The target is a peptidase M41 domain-containing protein from Gordonia.

Target sequence: MTTTHTVDRAQLAVAVHEAAHAVAGFVHGREIERVRLIDGDPEHAGACEFGHHPGGVPPVAVYAGTAAELRFSLGRRPTAHDVSARLAVHRDDRAMVASAGPYDLDHARGLVDRTWPAICELAAQLYGFAEVGPGDVLRALRVPSGARADACLADLRAGRRELAAREAHRMS

Starting minibinder: MKEEKVKFEYENEDGNITIQELIKPKPSLADIHRFFTSSLGAAGFSSETIREIFGPVAEKLFELYYEKNNKEKK

Predicted structure:
Amino acid sequence: MTTTHTVDRAQLAVAVHEAAHAVAGFVHGREIERVRLIDGDPEHAGACEFGHHPGGVPPVAVYAGTAAELRFSLGRRPTAHDVSARLAVHRDDRAMVASAGPYDLDHARGLVDRTWPAICELAAQLYGFAEVGPGDVLRALRVPSGARADACLADLRAGRRELAAREAHRMS
Amino acid sequence: MKEEKVKFEYENEDGNITIQELIKPKPSLADIHRFFTSSLGAAGFSSETIREIFGPVAEKLFELYYEKNNKEKK
């Protein structure tokens, strides 16, 4: 019997990658315009679109995409070497972190760990709908409305906050 | 390679008809889910309502495929 559903590992990996870009960028002060899966484009399987920012895309957000995708692929937390080696073969991503320091990579790996439930939740919505927006990122991160939002994001950046796994994500 | 077809058709109270087709060989359940929810949006249903109702379905699709991708985790 053929399976009743088809697994698309490439699309799953892209969804995790782009969700991590969005989470890390948002935590580091970027506005999310939208996040998409792109069908039929071999060069661009997904995109995370940020609003304009004079600092551009933070290196931590670039690293987070690769780190999260590797965690998905490996089934374990990637080492700094795993992430660096993967970036060495991806010229565009490598160029985007050319001015990054060594702590940006370690910071991104830690942030992916602390926000993994949000990354998975956002990736699931991205995989299911092919597009998510800023509201979806806020919900996945459990960012409170109003005045406490900035403090919540600062705690995530500083490592003072870690998101709890939801029941479904812990059943493995 | 044989293509399969999924069609969506909706006529609203004003008589406006929305017709969408997905034509693809061996579409996944995720392909169909995206097509259906996108078609509901094109037909005028609010994205908030679509996400509230179909968000849990998207979570389940991800869980099923994530678990298959990581079979070693028993």
């Amino acid at each position: 019997m053929t399976t009743t559903h088809t697994v698309d590992r490439a699309q799953l990996a892209v969804a995790v990658h782009e969700a991590a870009h969005a989470v890390a960028g948002f935590v580091h002060g970027r506005e999310i315009e939208r996040v998409r899966l792109i069908d039929g484009d071999p060069e661009h399987a997904g995109a995370c679109e940020f609003g304009h920012h004079p600092g551009g895309v933070p290196p931590v957000a670039v690293y987070a995409g690769t780190a999260a995708e590797l965690r998905f692929s490996l089934g374990r937390r990637p080492t700094a070497h795993d992430v660096s080696a993967r970036l060495a073969v991806h010229r565009d991503d490598r160029a985007m972190v050319a001015s990054a320091g060594p702590y940006d990579l370690d910071h991104a790996r830690g942030l992916v760990d602390r926000t993994w439930p949000a990354i998975c939740e956002l990736a699931a919505q991205l995989y299911g709908f092919a597009e998510v927006g800023p509201g979806d990122v806020l919900r996945a991160l459990r960012v409170p409305s109003g005045a406490r939002a900035d403090a919540c994001l600062a705690d995530l950046r500083a490592g003072r906050r870690e998101l709890a796994a939801r029941e479904a994500h812990r059943m493995s | 390679m044989k293509e399969e077809k999924v069609k969506f058709e909706y006529e609203n109270e004003d008589g406006n008809i929305t017709i969408q087709e997905l034509i693809k060989p061996k579409p996944s359940l995720a392909d169909i889910h995206r097509f259906f929810t996108s078609s509901l949006g094109a037909a005028g249903f609010s994205s908030e309502t679509i996400r509230e109702i179909f968000g849990p379905v998207a979570e389940k699709l991800f869980e099923l495929y994530y678990e298959k991708n990581n079979k070693e985790k028993k």

All structures and binding effects described here, however plausible, are computed predictions and have not been measured.

The first design makes the edit N69→Y, and per the model, binding moves upward from the starting level. In the binder's second helix, N69 hydrogen-bonds to the target's R9 and touches its F72. Tyrosine rests against both, and its broad ring probably offers more surface to an arginine and a phenylalanine than the small amide does. The gain comes despite a lost hydrogen bond between binder E59 and target Q125. This design becomes the current lead.

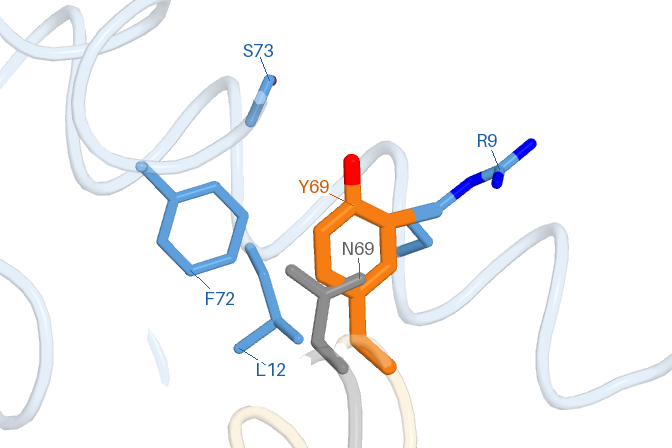
N69→Y near target R9, L12, F72 and S73, with the old side chain in gray, the new one in orange and the target's residues in blue. These views use one predicted model apiece and draw its polar contacts as dashes; the text follows the consensus of the predictions, so the two can differ.

Relative to the current lead, E63→Y is predicted to bind better. The glutamate, also in the second helix, has no lasting contact with the target, whereas tyrosine reaches H169 and M171 near the target's C-terminus. Aromatic rings pair well with histidine and methionine, so the likely benefit is new contact from a previously idle position. Elsewhere, binder A58 leaves target Q125, and binder E59 no longer sits near the like charge of target E121. Y63 is carried forward.

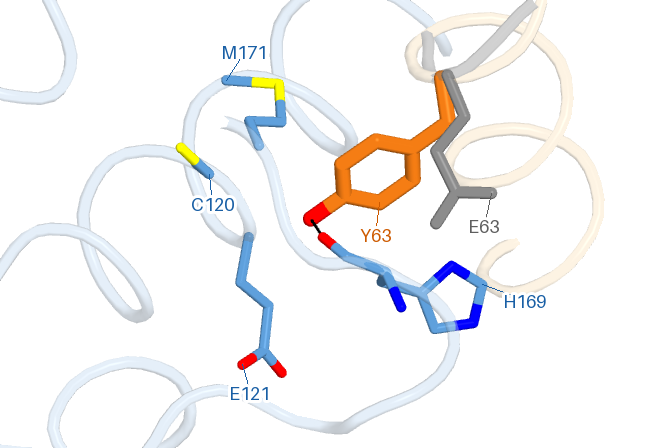
E63→Y with target C120, E121, H169 and M171.

E59→K appears to leave predicted binding essentially unchanged. One helical turn from Y63, the binder's E59 only grazes target A124 and Q125, while lysine forms salt bridges with target E121 and E167. Exposed charge pairs often yield little, because both partners give up water and freedom of movement, and that may be the case here. The current lead keeps E59.

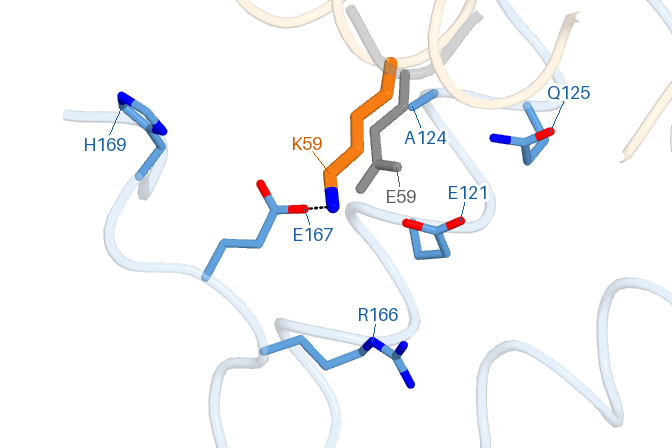
E59→K with target E121, A124, Q125, R166, E167 and H169.

G55→M/Y66→I is expected to make the binder looser than the current lead. Both positions lie in the second helix. The backbone of G55 hydrogen-bonds to target Q125, and methionine replaces that bond with side-chain contact to Q125 and F129. At position 66, isoleucine keeps the tyrosine's contact with target F72 but loses M171. Binder L61 newly touches target Y127. Crowding at position 55 or lost surface at 66 could each be responsible, and this design cannot separate them. Neither edit is kept.

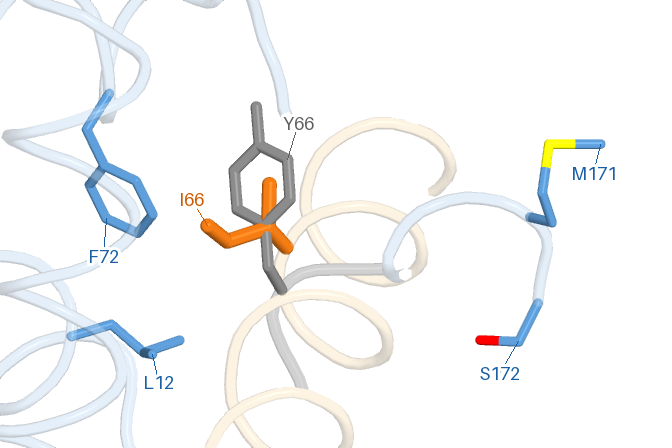
Y66→I, one of the paired edits, with target L12, F72, M171 and S172.

After D31→N, the binder is predicted to hold the target about as tightly as the current lead does. D31, in the first helix, lies close to another negative charge, the target's D39. Asparagine removes that pairing but makes only glancing contact with D39, suggesting that the repulsion costs little. D31 stays.

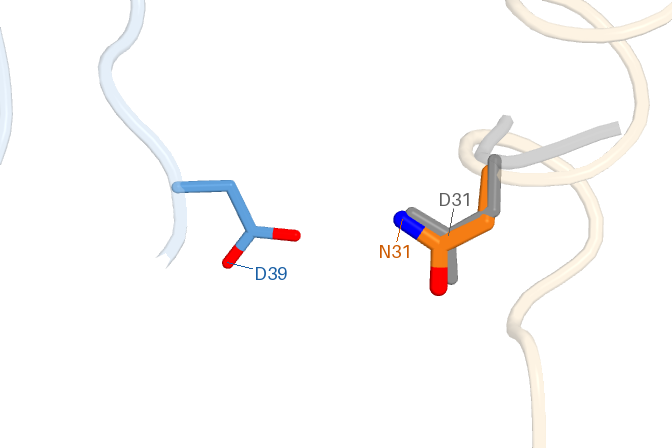
D31→N beside target D39.

With H33→T, modelled binding falls below that of the current lead. From the first helix, H33 hydrogen-bonds to the backbone of target G128 and lies against G128 and F129. The shorter threonine makes no persistent contact, and the binder's neighboring R34 loses touch with target A130. A new hydrogen bond from binder K73 to the backbone of target L74 evidently does not compensate. Histidine seems to have the reach and flat shape this target loop calls for, and it is retained.

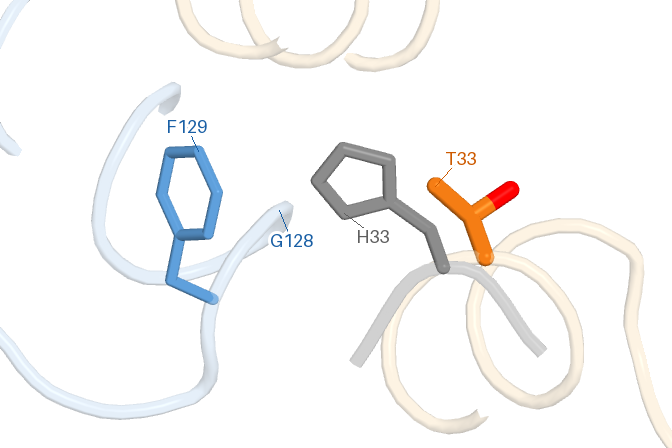
H33→T beside target G128 and F129.

L29→I/Y66→I is predicted to bind about the same as the current lead. Position 29, in the first helix, stays clear of the target with either side chain. I66 again keeps target F72 and loses M171, this time also touching L12. Since isoleucine is tolerated here, G55→M becomes the likelier cause of the earlier decline, although it is never tested alone. The current lead is unchanged.

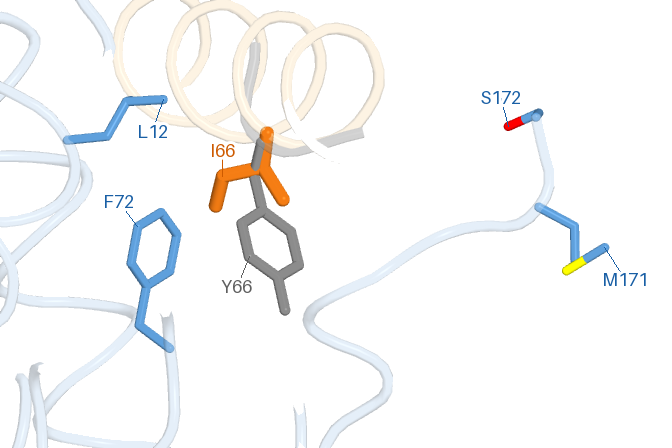
Y66→I, made together with L29→I, near target L12, F72, M171 and S172.

Y66→H appears to make no real difference to computed binding. The smaller ring still meets target F72 but no longer reaches M171. Around it, binder E59 gains a hydrogen bond to target H169, binder L61 meets target Y127, and binder Y69 slips off target F72. Position 66 thus seems permissive, with every side chain tried there keeping contact with F72. Y66 remains.

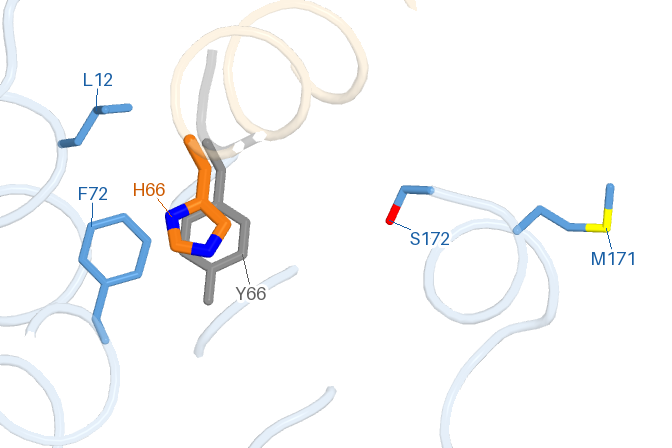
Y66→H with target L12, F72, M171 and S172.

Y69→Q is predicted to loosen the binder relative to the current lead. In that lead, Y69 both hydrogen-bonds to target R9 and lies along it, while also touching F72. Glutamine retains only F72, and a new contact between binder L61 and target Y127 does not make up the difference. Both amides tried at this position fare worse than tyrosine, which supports the idea that the ring matters. Y69 is kept.

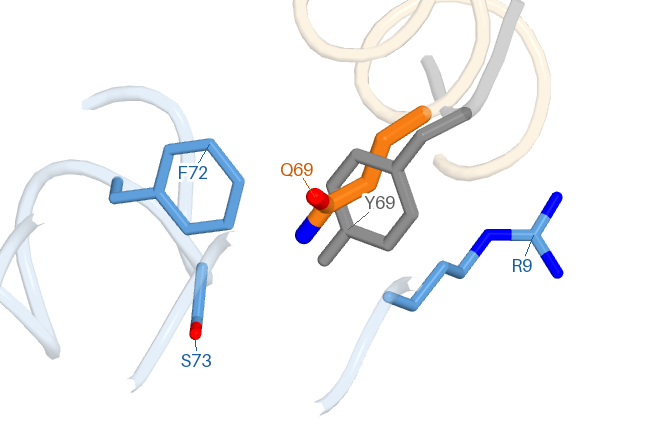
Y69→Q with target R9, F72 and S73.

After F62→M, the binder is expected to hold on far more loosely than the current lead does. F62 projects from the second helix into a largely nonpolar pocket formed by target L12, V16, A123, A124, Y127 and M171. Methionine keeps L12 and the alanines but misses the rest, and binder E59 again comes near the like charge of target E121. A slim, flexible chain apparently cannot fill the space as a rigid ring does, even though both are hydrophobic. The edit is discarded.

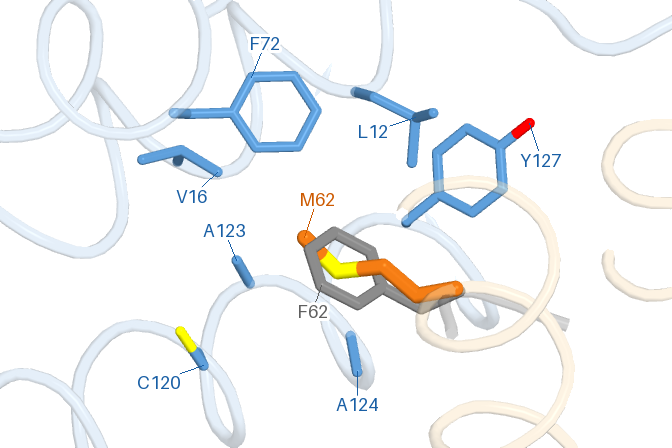
F62→M among target L12, V16, F72, C120, A123, A124 and Y127.

A30→M/R34→Q appears to impair predicted binding severely. In the first helix, A30 touches target Y127, and methionine extends that contact to G128. R34 hydrogen-bonds to target Q11 and the backbone of Y127 while lying against F129 and A130. Glutamine keeps the backbone bond and touches Y127 and G128, but gives up Q11, F129 and A130.

The changes spread further: the binder's K24 loses its salt bridge to target D39, its A58 and Y65 lose target F129 and L12 respectively, and its E59 approaches target E121. Loss of arginine's reach, added bulk at position 30, or both may unsettle the interface. Neither edit is carried forward.

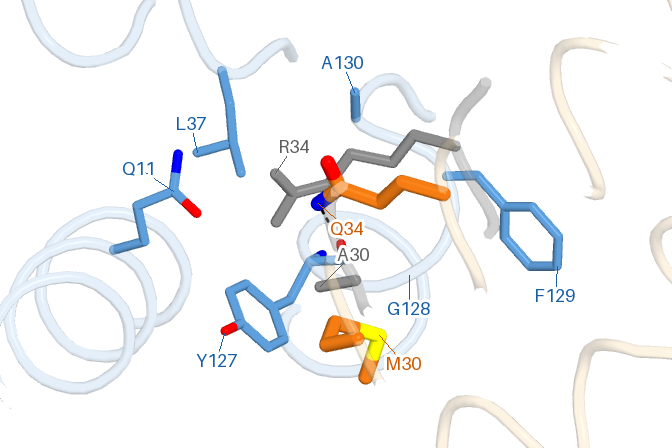
A30→M/R34→Q with target Q11, L37, Y127, G128, F129 and A130.

Y65→D/N70→Y is expected to make the binder tighter than the current lead. Both sit toward the end of the second helix. Y65 touches target V7, L12 and Y127, and aspartate gives up V7, keeps the others and adds a hydrogen bond to Y127. N70 has no stable contact, whereas Y70 settles against target L12, F72 and S73, as binder Y69 lets go of F72. The new polar bond and the added aromatic surface are both plausible contributors, and neither can be credited alone. The pair is carried forward in the new current lead.

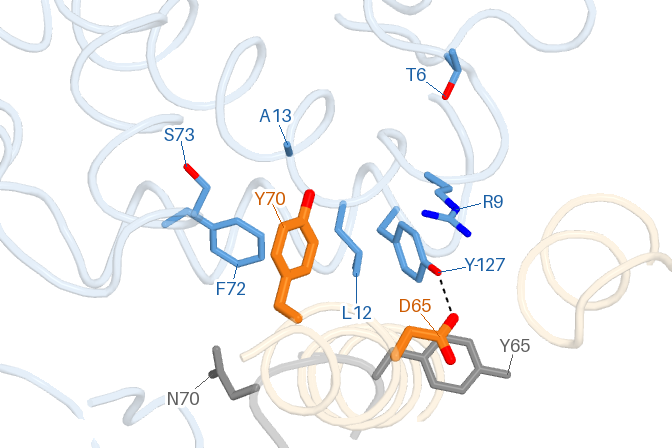
Y65→D/N70→Y with target T6, R9, L12, A13, F72, S73 and Y127.

Per the model, F62→G sends binding sharply downward from the current lead. In this lead, F62 is surrounded by target L12, V16, F72, A123, A124 and Y127. With glycine, the model cannot place the binder reliably, so no new contacts can be described. Removing the side chain would empty the pocket and might also weaken the helix. F62 stays.

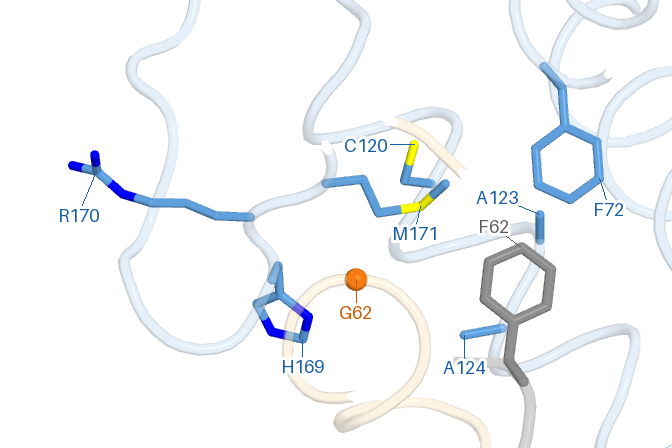
F62→G, laid onto the earlier design's pose, near target F72, C120, A123, A124, H169, R170 and M171.

Relative to the current lead, A58→W/F62→Y is predicted to bind far worse. The binder's small A58 sits against target F129, one turn from F62 in its pocket. The variant's position on the target is too uncertain for its contacts to be read. Tryptophan may be too large for its site, or tyrosine's hydroxyl may fit poorly in the nonpolar pocket, but the two effects cannot be told apart. Both edits are dropped.

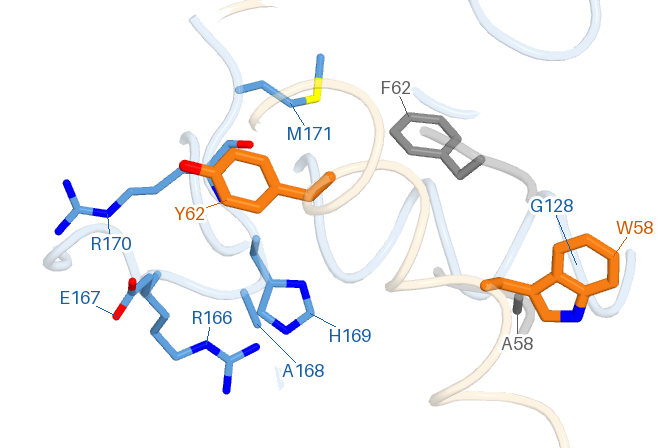
A58→W/F62→Y, laid onto the earlier design's pose, near target G128 and the stretch from R166 to M171.

I50→S appears to weaken modelled binding compared with the current lead. Isoleucine and serine alike merely brush target F129 from the second helix, so the contacts do not explain the result. One possibility is that I50 helps support the binder's own fold. It is retained.

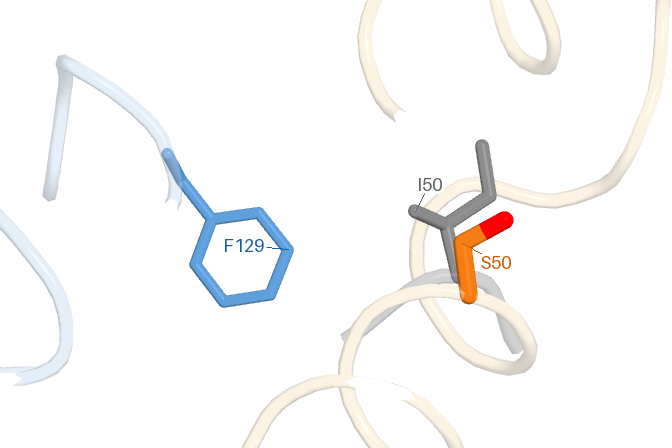
I50→S near target F129.

F62→V is predicted to leave the binder much looser than the current lead. Valine still touches target L12, A124 and Y127 but loses V16, F72 and A123, and the binder shifts on the target. Binder D65 loses its hydrogen bond and contact with target Y127, binder Y66 leaves target F72, and binder E59 moves near target E121. Together with methionine and glycine, this suggests that the phenyl ring both fills the pocket and seats the surrounding helix. The edit is not kept.

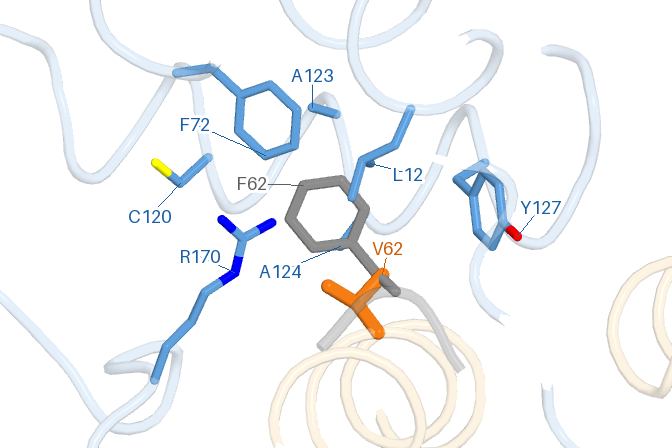
F62→V among target L12, F72, C120, A123, A124, Y127 and R170.

The best design overall carries E63→Y/Y65→D/N69→Y/N70→Y. It is predicted to bind far better than the starting minibinder, with a confidently modelled interface.

Final sequence: MKEEKVKFEYENEDGNITIQELIKPKPSLADIHRFFTSSLGAAGFSSETIREIFGPVAEKLFYLDYEKYYKEKK

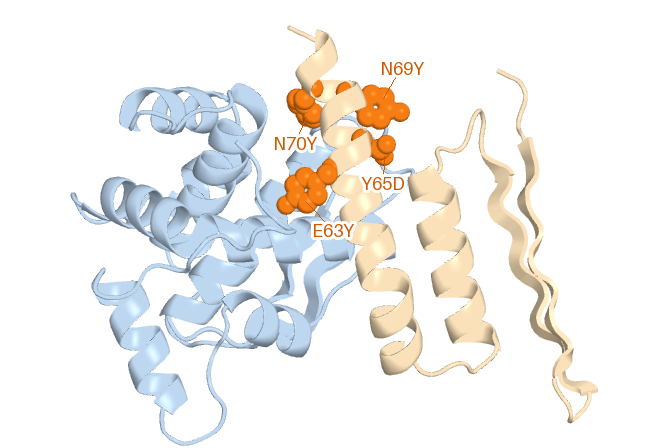
The whole final complex, with the target in pale blue, the binder in pale orange and the side chains that differ from the start as orange spheres.

Against this target, the predictions favor a binder anchored by phenylalanine at position 62, in the pocket lined by target L12, V16, F72, A123, A124 and Y127. Along the target's Y127 to A130 stretch, they favor histidine at binder position 33 for its backbone hydrogen bond. They also favor keeping the long, hydrogen-bonding R34 and the small A30, G55 and A58, though that evidence comes from paired edits.

The predicted gains come from the later part of the second helix: tyrosine at 63 against target H169 and M171, and D65 with Y70, which together engage target Y127, L12, F72 and S73. Tyrosine at 69 is favored over amides while it meets target R9 and F72, although it has no steady contact in the final model. Position 66 tolerates other side chains, and the charge edits at 31 and 59 bring no predicted gain. The changes to avoid are replacing F62, shortening H33, swapping I50 for serine and, less certainly, shortening R34 or enlarging the small residues that lie close against the target.